Designing a minibinder against a DUF402 domain-containing protein

The binder covers a surface made mostly of strands and loops, with a short helical stretch at one side, on a DUF402 domain-containing protein from an Anaerolineales bacterium. One part of this surface is rich in aromatic and aliphatic side chains, and another is strongly acidic.

Target sequence: MTEITVLKQNPAGELLYQWQGKLLSQTSNQVLIEAAFNAESGKLIDIQLNQGDRFLETYYLDRWFNIFEIRDPQDDHLKGWYCNVSAPAVLRPGELVFRDFALDLLVYPDGRQFILDEDEFAALDCAPDERQLALDGLAQLQAEFAARFRKRL

Starting binder, 64 residues: MDVDKLTPEERKKLRDKVQFRLYQIKGMLIRGGRNNPYSGLSSEEQEALREEYAYLKRLLKKLQ

Co-folded model of the target and the binder:
């Protein structure tokens, strides 16, 4: 079991928050980390979060987003996906680092998608080319989830 | 205080600080905790953070 620190940065590279996870797998362009919800209970919009809920966090080294799959630890039922629009992650010894660009996508188990924090993104002072890459990343993320749910229907 | 009297440079500095804190609060709420070590947020702490978040969102709109 390999412990790893995840470092969430703002676009300027300043550390916002960090957490510990377990490195489950690594390919040339993806890193899978498992972490847990730490409070006894909480909410992500209307999704109930409980202590120990599993966050299966897929980080891409070549895409402008990550995807956190959230599951109940006892019965493994899917609660949803919470996805950050972010610059491609950087893997270092013992650390995974990503720069968060404010936009988030919440996807419910039935496939409904909700874009979060568009106002925070509008206020963000970042390079114009990175702003466009973030927007392209959100569009790709939405298309990938739409395709997943078309196959299931 | 009065955000309409800030210079453009002062406004940007305050906007950056507000955005930084908004991003931190989101991280704490999605993880249910503060930075290490292992203290989970209480319901009261989460509610206080949500109230702070709502206030800062309103302030951010004024700083644009």
């Amino acid at each position: 079991m390999t412990e790893i620190t995840v470092l969430k940065q703002n676009p300027a590279g300043e550390l916002l928050y960090q957490w510990q996870g377990k490195l489950l797998s690594q390919t040339s362009n993806q890193v899978l980390i498992e972490a847990a919800f730490n409070a006894e209970s909480g909410k992500l919009i209307d999704i109930q979060l409980n202590q120990g809920d599993r966050f299966l966090e897929t980080y891409y080294l070549d895409r402008w987003f990550n995807i956190f799959e959230i599951r109940d630890p006892q019965d493994d039922h899917l609660k949803g996906w919470y996805c950050n629009v972010s610059a491609p992650a950087v893997l270092r010894p013992g650390e995974l680092v990503f720069r968060d660009f404010a936009l988030d996508l919440l996807v419910y188990p039935d496939g409904r998608q909700f874009i979060l924090d568009e106002d925070e993104f509008a206020a963000l002072d970042c390079a114009p080319d990175e702003r466009q890459l973030a927007l392209d990343g959100l569009a790709q993320l939405q298309a990938e989830f739409a395709a997943r749910f078309r196959k299931r229907l | 205080m009065d955000v309409d009297k800030l210079t453009p440079e002062e406004r940007k500095k305050l906007r950056d600080k507000v955005q930084f804190r908004l991003y931190q609060i989101k991280g704490m709420l999605i993880r249910g905790g503060r930075n290490n070590p292992y203290s989970g947020l209480s319901s009261e702490e989460q509610e206080a953070l949500r109230e702070e978040y709502a206030y800062l969102k309103r302030l951010l709109k004024k700083l644009q």

The binder's first helix runs from the target's acidic patch (D104, D117, D119, E120) to its hydrophobic one (Y17, W19, L44, F55, Y82). The loop that follows makes backbone hydrogen bonds to the target, and the second helix returns to the acidic patch. All structures and binding outcomes here are computed, not measured. Each trial makes its swaps on the template, meaning the best design so far.

Trial 1. R34I+L60R. In the binder's loop, R34 hydrogen-bonds through its backbone to target Y17, while L60 in helix 2 rests on target E120 and A123. The variant is predicted to bind far worse. I34 lies against target Y17 and R60 forms a salt bridge with target D119, but binder L22 and R31 lose contacts. The new charge pair probably cannot make up for that disturbance.

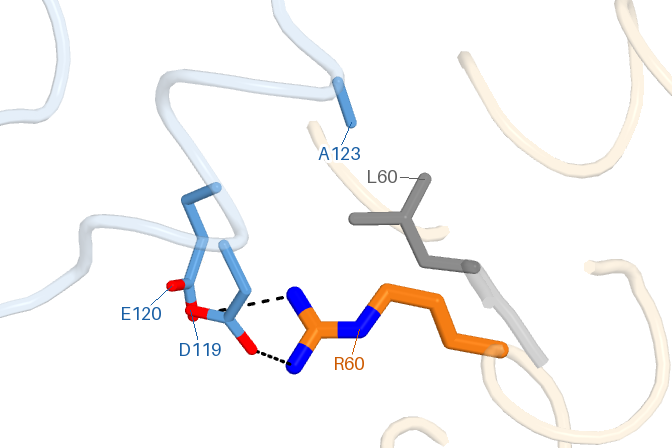
L60R beside target D119, E120 and A123, with the old side chain gray, the new one orange and target residues blue. These views use one predicted model apiece and draw its polar contacts as dashes; the description keeps to bonds found in a majority of the models.

Trial 2. L29R+R50D. L29 in helix 1 only grazes target F37, as R50 in helix 2 does target K43. This pair underperforms badly in silico. R29 stays marginal, D50 finds no lasting partner, and binder Q24 and R31 lose hydrogen bonds to target L16 and N38. The harm may be indirect, perhaps through how the helices sit together.

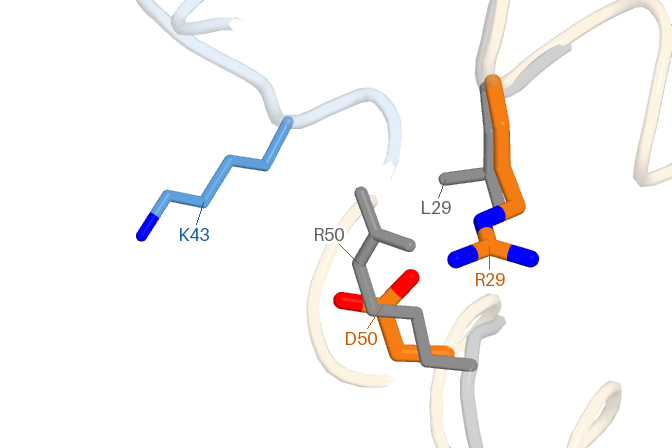
L29R and R50D with target K43.

Trial 3. Q19E+Q24F. Both helix 1 glutamines hydrogen-bond to the target's backbone, Q19 at E120 and A123, and Q24 at L16. The result is expected to be a much weaker binder. It cannot be placed reliably on the target. Neither new side chain can donate those hydrogen bonds, and E19 would bring negative charge to an acidic region, so either could be responsible.

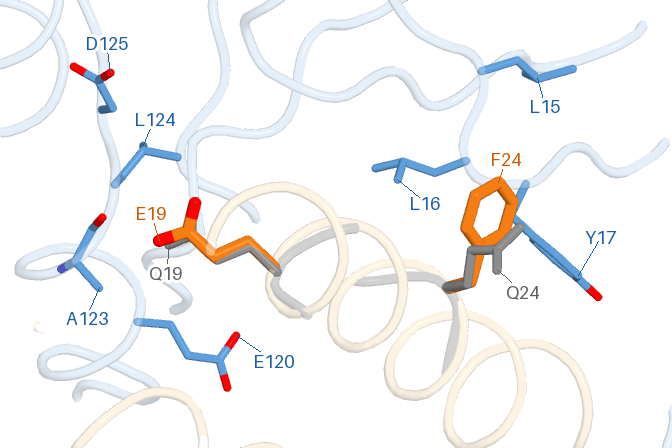
Q19E and Q24F laid onto the earlier pose, near target L16, E120, A123 and L124.

Trial 4. I30F+S43Y. I30 in helix 1 nestles against target L44, F55 and Y82, and S43 in helix 2 brushes target S41. By the score, the variant is far inferior. F30 keeps those neighbors and also reaches target F68, Y43 has no stable contact, and binder D16 comes near the like-charged target D125. The ring may be too bulky, though the contacts do not clearly explain so large a drop.

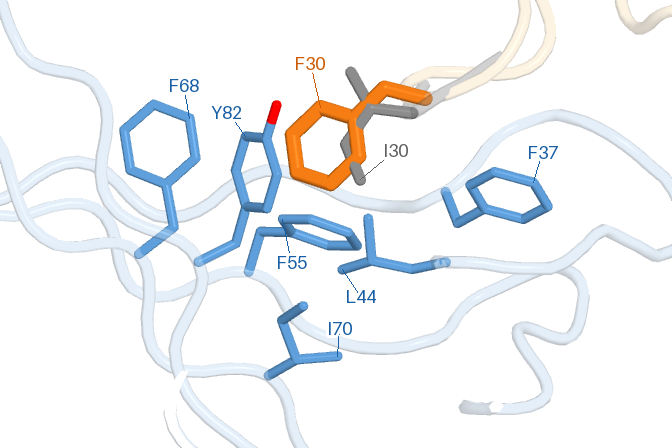
I30F among target L44, F55, F68 and Y82.

Trial 5. L29I+R31E. L29 is peripheral, but R31, at the end of helix 1, lies against target Y17, W19 and F55, hydrogen-bonds to target A36 and N38, and pairs with target E57. Predicted binding is far worse, and no trustworthy pose emerges. A plausible cause is the carboxylate placed among aromatic rings and next to another acid.

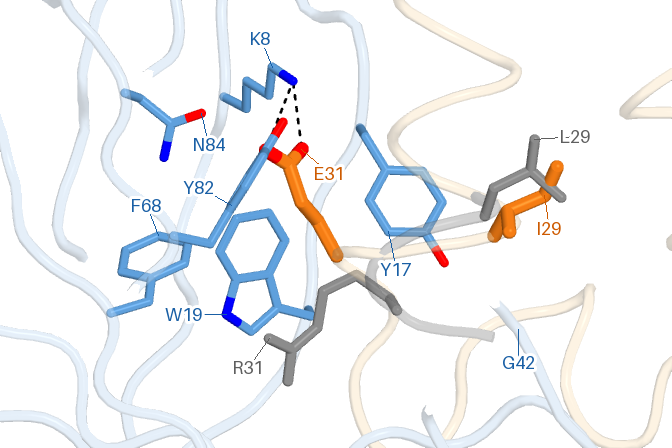
R31E and L29I with target residues including Y17, W19, F68 and Y82.

Trial 6. G27S+G32S. G27 in helix 1 lightly contacts target K8 and Y17, and G32 in the loop bonds backbone to backbone with target A39. The double serine underperforms by a wide margin in silico. Its placement is uncertain. Glycine just after a helix often adopts backbone angles that other residues resist, which makes G32S a suspect, but this trial cannot separate the swaps.

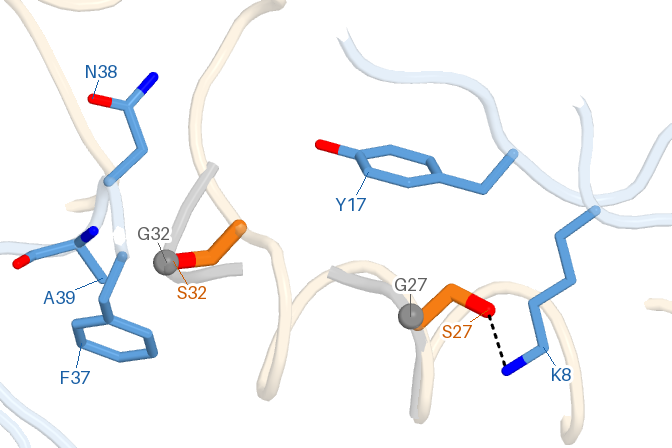
G32S and G27S with target K8, Y17, N38 and A39.

Trial 7. R31Y+Q46I. These replace the arginine lying on the target's aromatic patch and a helix 2 glutamine that hydrogen-bonds to the backbone of target S41. A much weaker binder is expected. There is no dependable pose to inspect. Tyrosine may be too broad and rigid for this spot, and isoleucine's side chain cannot make the glutamine's bond.

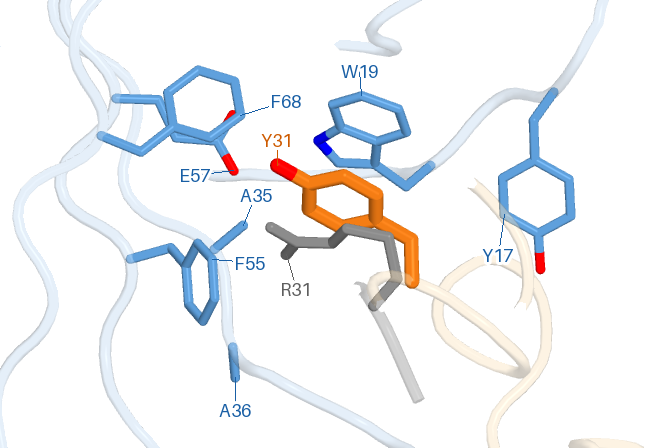
R31Y with target Y17, W19, F55 and E57.

Trial 8. R31H+Y53R. R31 spans the target's aromatic patch and E57, and Y53 in helix 2 hydrogen-bonds to target D117 and E120. The variant is predicted to bind better, and both swaps enter the template. H31 keeps target Y17, W19 and N38 while giving up A36, F55 and E57. R53 forms salt bridges with target D117 and E120, and binder Y23 gains hydrogen bonds to target K8 and D100. Likely a compact ring suffices at 31 while positive charge suits the acidic patch, though neither swap is tested alone.

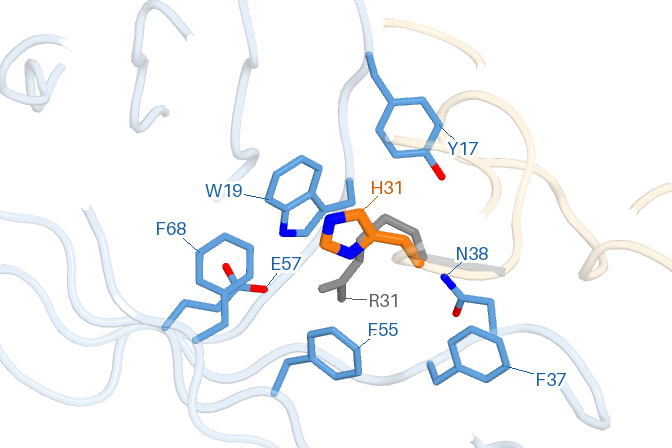
R31H with target Y17, W19, N38 and E57.

Trial 9. Y23F+Q24F. In helix 1, Y23 hydrogen-bonds to target K8 and D100 and lies among target N10, P11, L16, A102 and L124. Q24 leans on target L16. The pair is far inferior to the new template by the score. The binder adopts a different pose, with F23 on target L44, L49 and Y82, and F24 around target F37, K43 and L49. Adjacent phenylalanines may draw the helix toward greasier surface at the expense of its original fit.

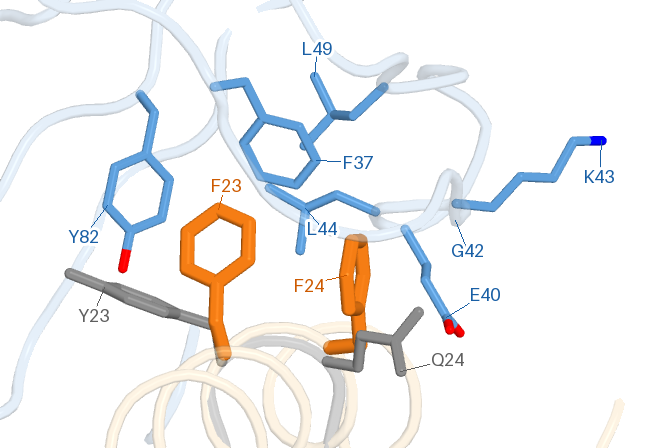
Y23F and Q24F near target F37, L44, L49 and Y82, with the old binder laid onto the new pose.

Trial 10. Y23T+I30Q. Y23 has the broad contacts just described, and I30 sits on target L44, F55 and Y82. Predicted binding is about the same, so the template stays. T23 touches only target L16 and D100, Q30 trades target F55 for F68, and binder H31 gains a hydrogen bond to target W19 while leaving Y17. Apparently neither the ring at 23 nor a purely nonpolar residue at 30 is essential.

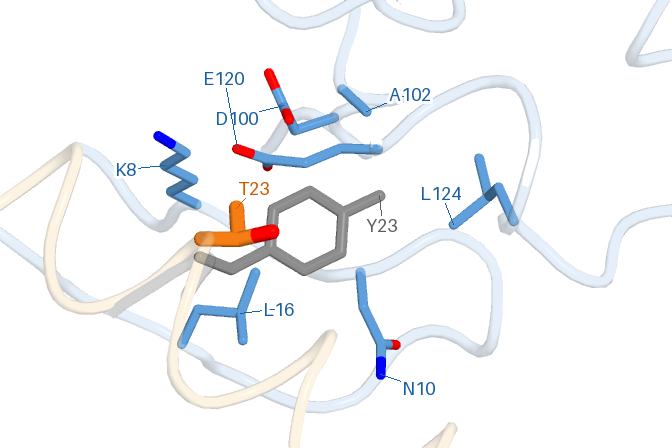
Y23T with target K8, L16, D100 and A102.

Trial 11. G27L+G33H. G27 faces target K8 and Y17, and the backbone of loop residue G33 hydrogen-bonds to that same tyrosine. This design is expected to be a far weaker binder. No convincing bound arrangement is found. Both glycines lie close to the target, so a large side chain at either could push the binder away.

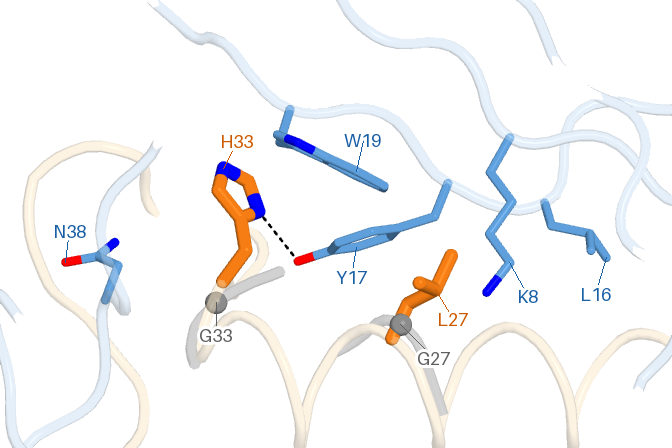
G33H and G27L with target K8, Y17, W19 and N38.

Trial 12. Y23R+G27S. Y23 lies over target L16, D100 and A102, while G27 hardly reaches target K8 and Y17. The pair outperforms the template in silico, and both swaps are carried forward. R23 makes salt bridges with target D100, D104, D117 and E120, despite approaching the positive target K8. S27 hydrogen-bonds to that lysine and fits against target Y17. Charge matching and a snugger fit probably both contribute. Since serine is accepted at 27 here, G32S looks the likelier problem in trial 6.

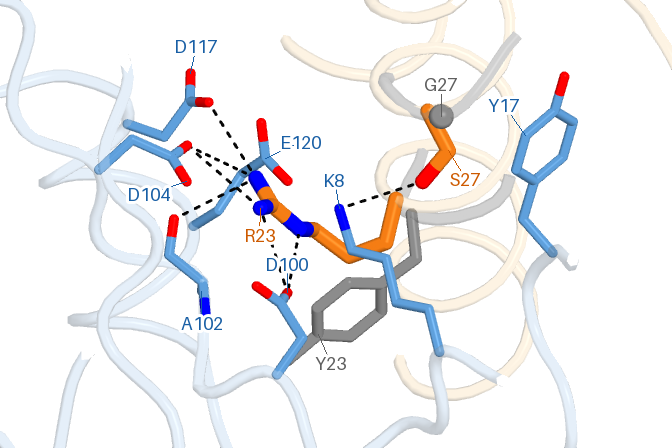
Y23R and G27S with target K8, Y17, D100, D104, D117 and E120.

Trial 13. N35G+S43K. Loop residue N35 rests on target Y17 and hydrogen-bonds to the backbone of target Q18, and S43 skims target S41. The variant is predicted to bind worse. G35 makes just a backbone hydrogen bond to target Y17, K43 remains peripheral, and binder Y38 loses its hold on target N38. A looser loop or the new lysine could be the cause, and the contacts do not settle which.

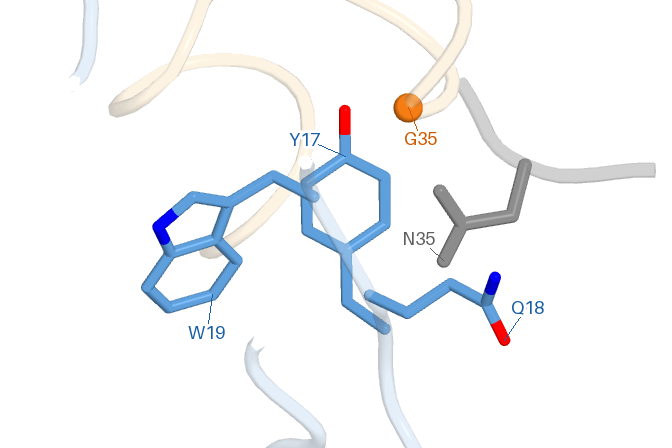
N35G with target Y17, Q18 and W19, the old binder laid onto the new pose.

Trial 14. L22H+L60R. Both leucines, one from each helix, lie against target E120, and L60 also meets target A123. By the score, the result is inferior. H22 makes little contact, and R60 pairs with target D119 but gives up the leucine's packing. L60R has now appeared in two losing pairs, which suggests that nonpolar contact serves better there than another charge.

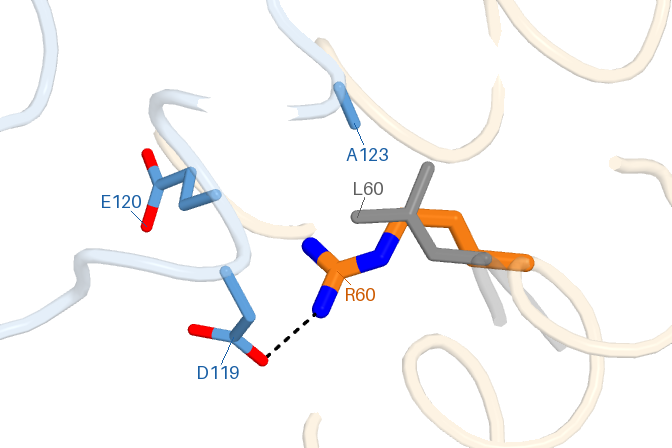
L60R with target D119, E120 and A123.

Trial 15. L22S+N35G. L22 contacts target E120, and N35 contacts target Y17 and Q18. The variant comes out roughly level in silico and is not adopted. S22 hydrogen-bonds to target E120, while G35 and binder Y38 change as in trial 13. Either the serine offsets the loop's losses, or those losses matter little and S43K caused the earlier decline.

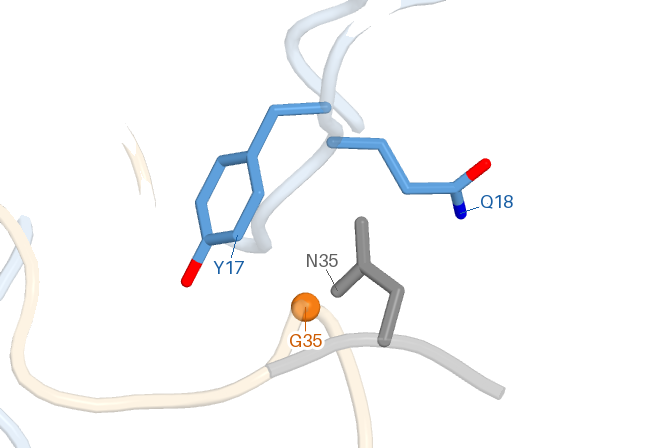
N35G with target Y17 and Q18.

Trial 16. I30V+N36L. I30 covers target L44, F55 and Y82, whereas loop residue N36 has no consistent partner. Predicted binding is essentially unchanged, and the template stands. V30 retains target F55 and Y82 but not L44, and L36 stays unengaged. Position 30 seems to tolerate a slightly smaller side chain.

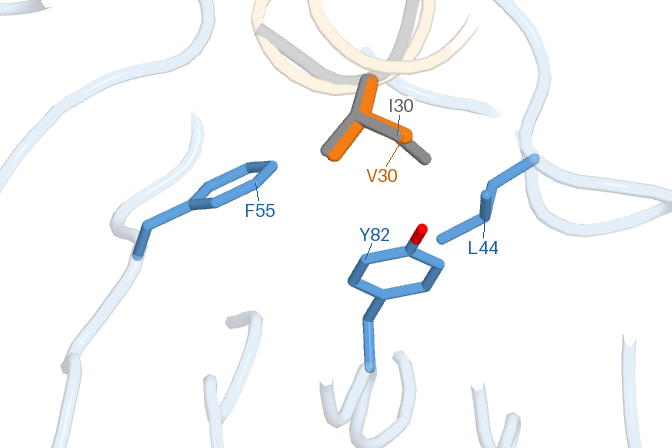
I30V with target L44, F55 and Y82.

Trial 17. Q24E+K26H. In helix 1, Q24 touches target L16 and bonds to its backbone, while K26 lies along target Y82 and pairs with target D104 and D117. The variant is comparable by the score, so the template is kept. E24 nearly loses contact, H26 hydrogen-bonds to target Y82, and the salt bridges from binder positions 26 and 53 disappear. The new bond may compensate in part, but the contacts do not explain why so much loss costs so little.

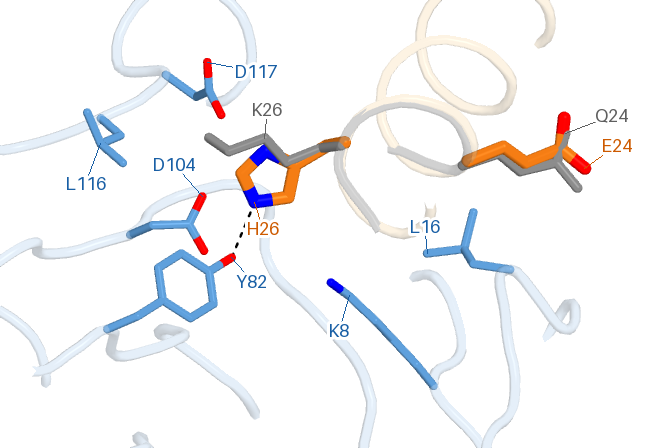
K26H and Q24E with target L16, Y82, D104 and D117.

The best design is the one from trial 12, carrying Y23R+G27S+R31H+Y53R, and it is predicted to bind far better than the start.

Final sequence: MDVDKLTPEERKKLRDKVQFRLRQIKSMLIHGGRNNPYSGLSSEEQEALREERAYLKRLLKKLQ

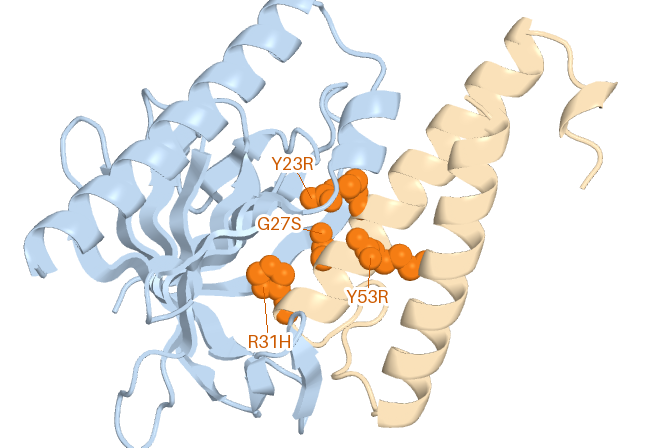
The final complex, with the target pale blue, the binder pale orange and the side chains that differ from the start as orange spheres.

The predictions favor a binder that meets the target's acidic patch with long, positive side chains: arginine at 23 and 53, supported by K57 and the more replaceable K26. Near target Y17 and W19 they favor a compact fit, with serine at binder position 27 and histidine at 31, followed by glycines at 32 and 33 whose backbones bond to the target. Binder position 30 suits a medium-sized side chain, with isoleucine, valine and glutamine all appearing in designs that hold their ground. The favored design also keeps Q19 for hydrogen bonding to the target's backbone and L60 for nonpolar contact.

Because every swap comes paired, what to avoid is less certain. The predictions count against glutamate or tyrosine at 31, phenylalanine at 24 or 30, bulk at 27, replacing the glycines at 32 and 33, and arginine at 60, where a new salt bridge twice accompanies worse predicted binding.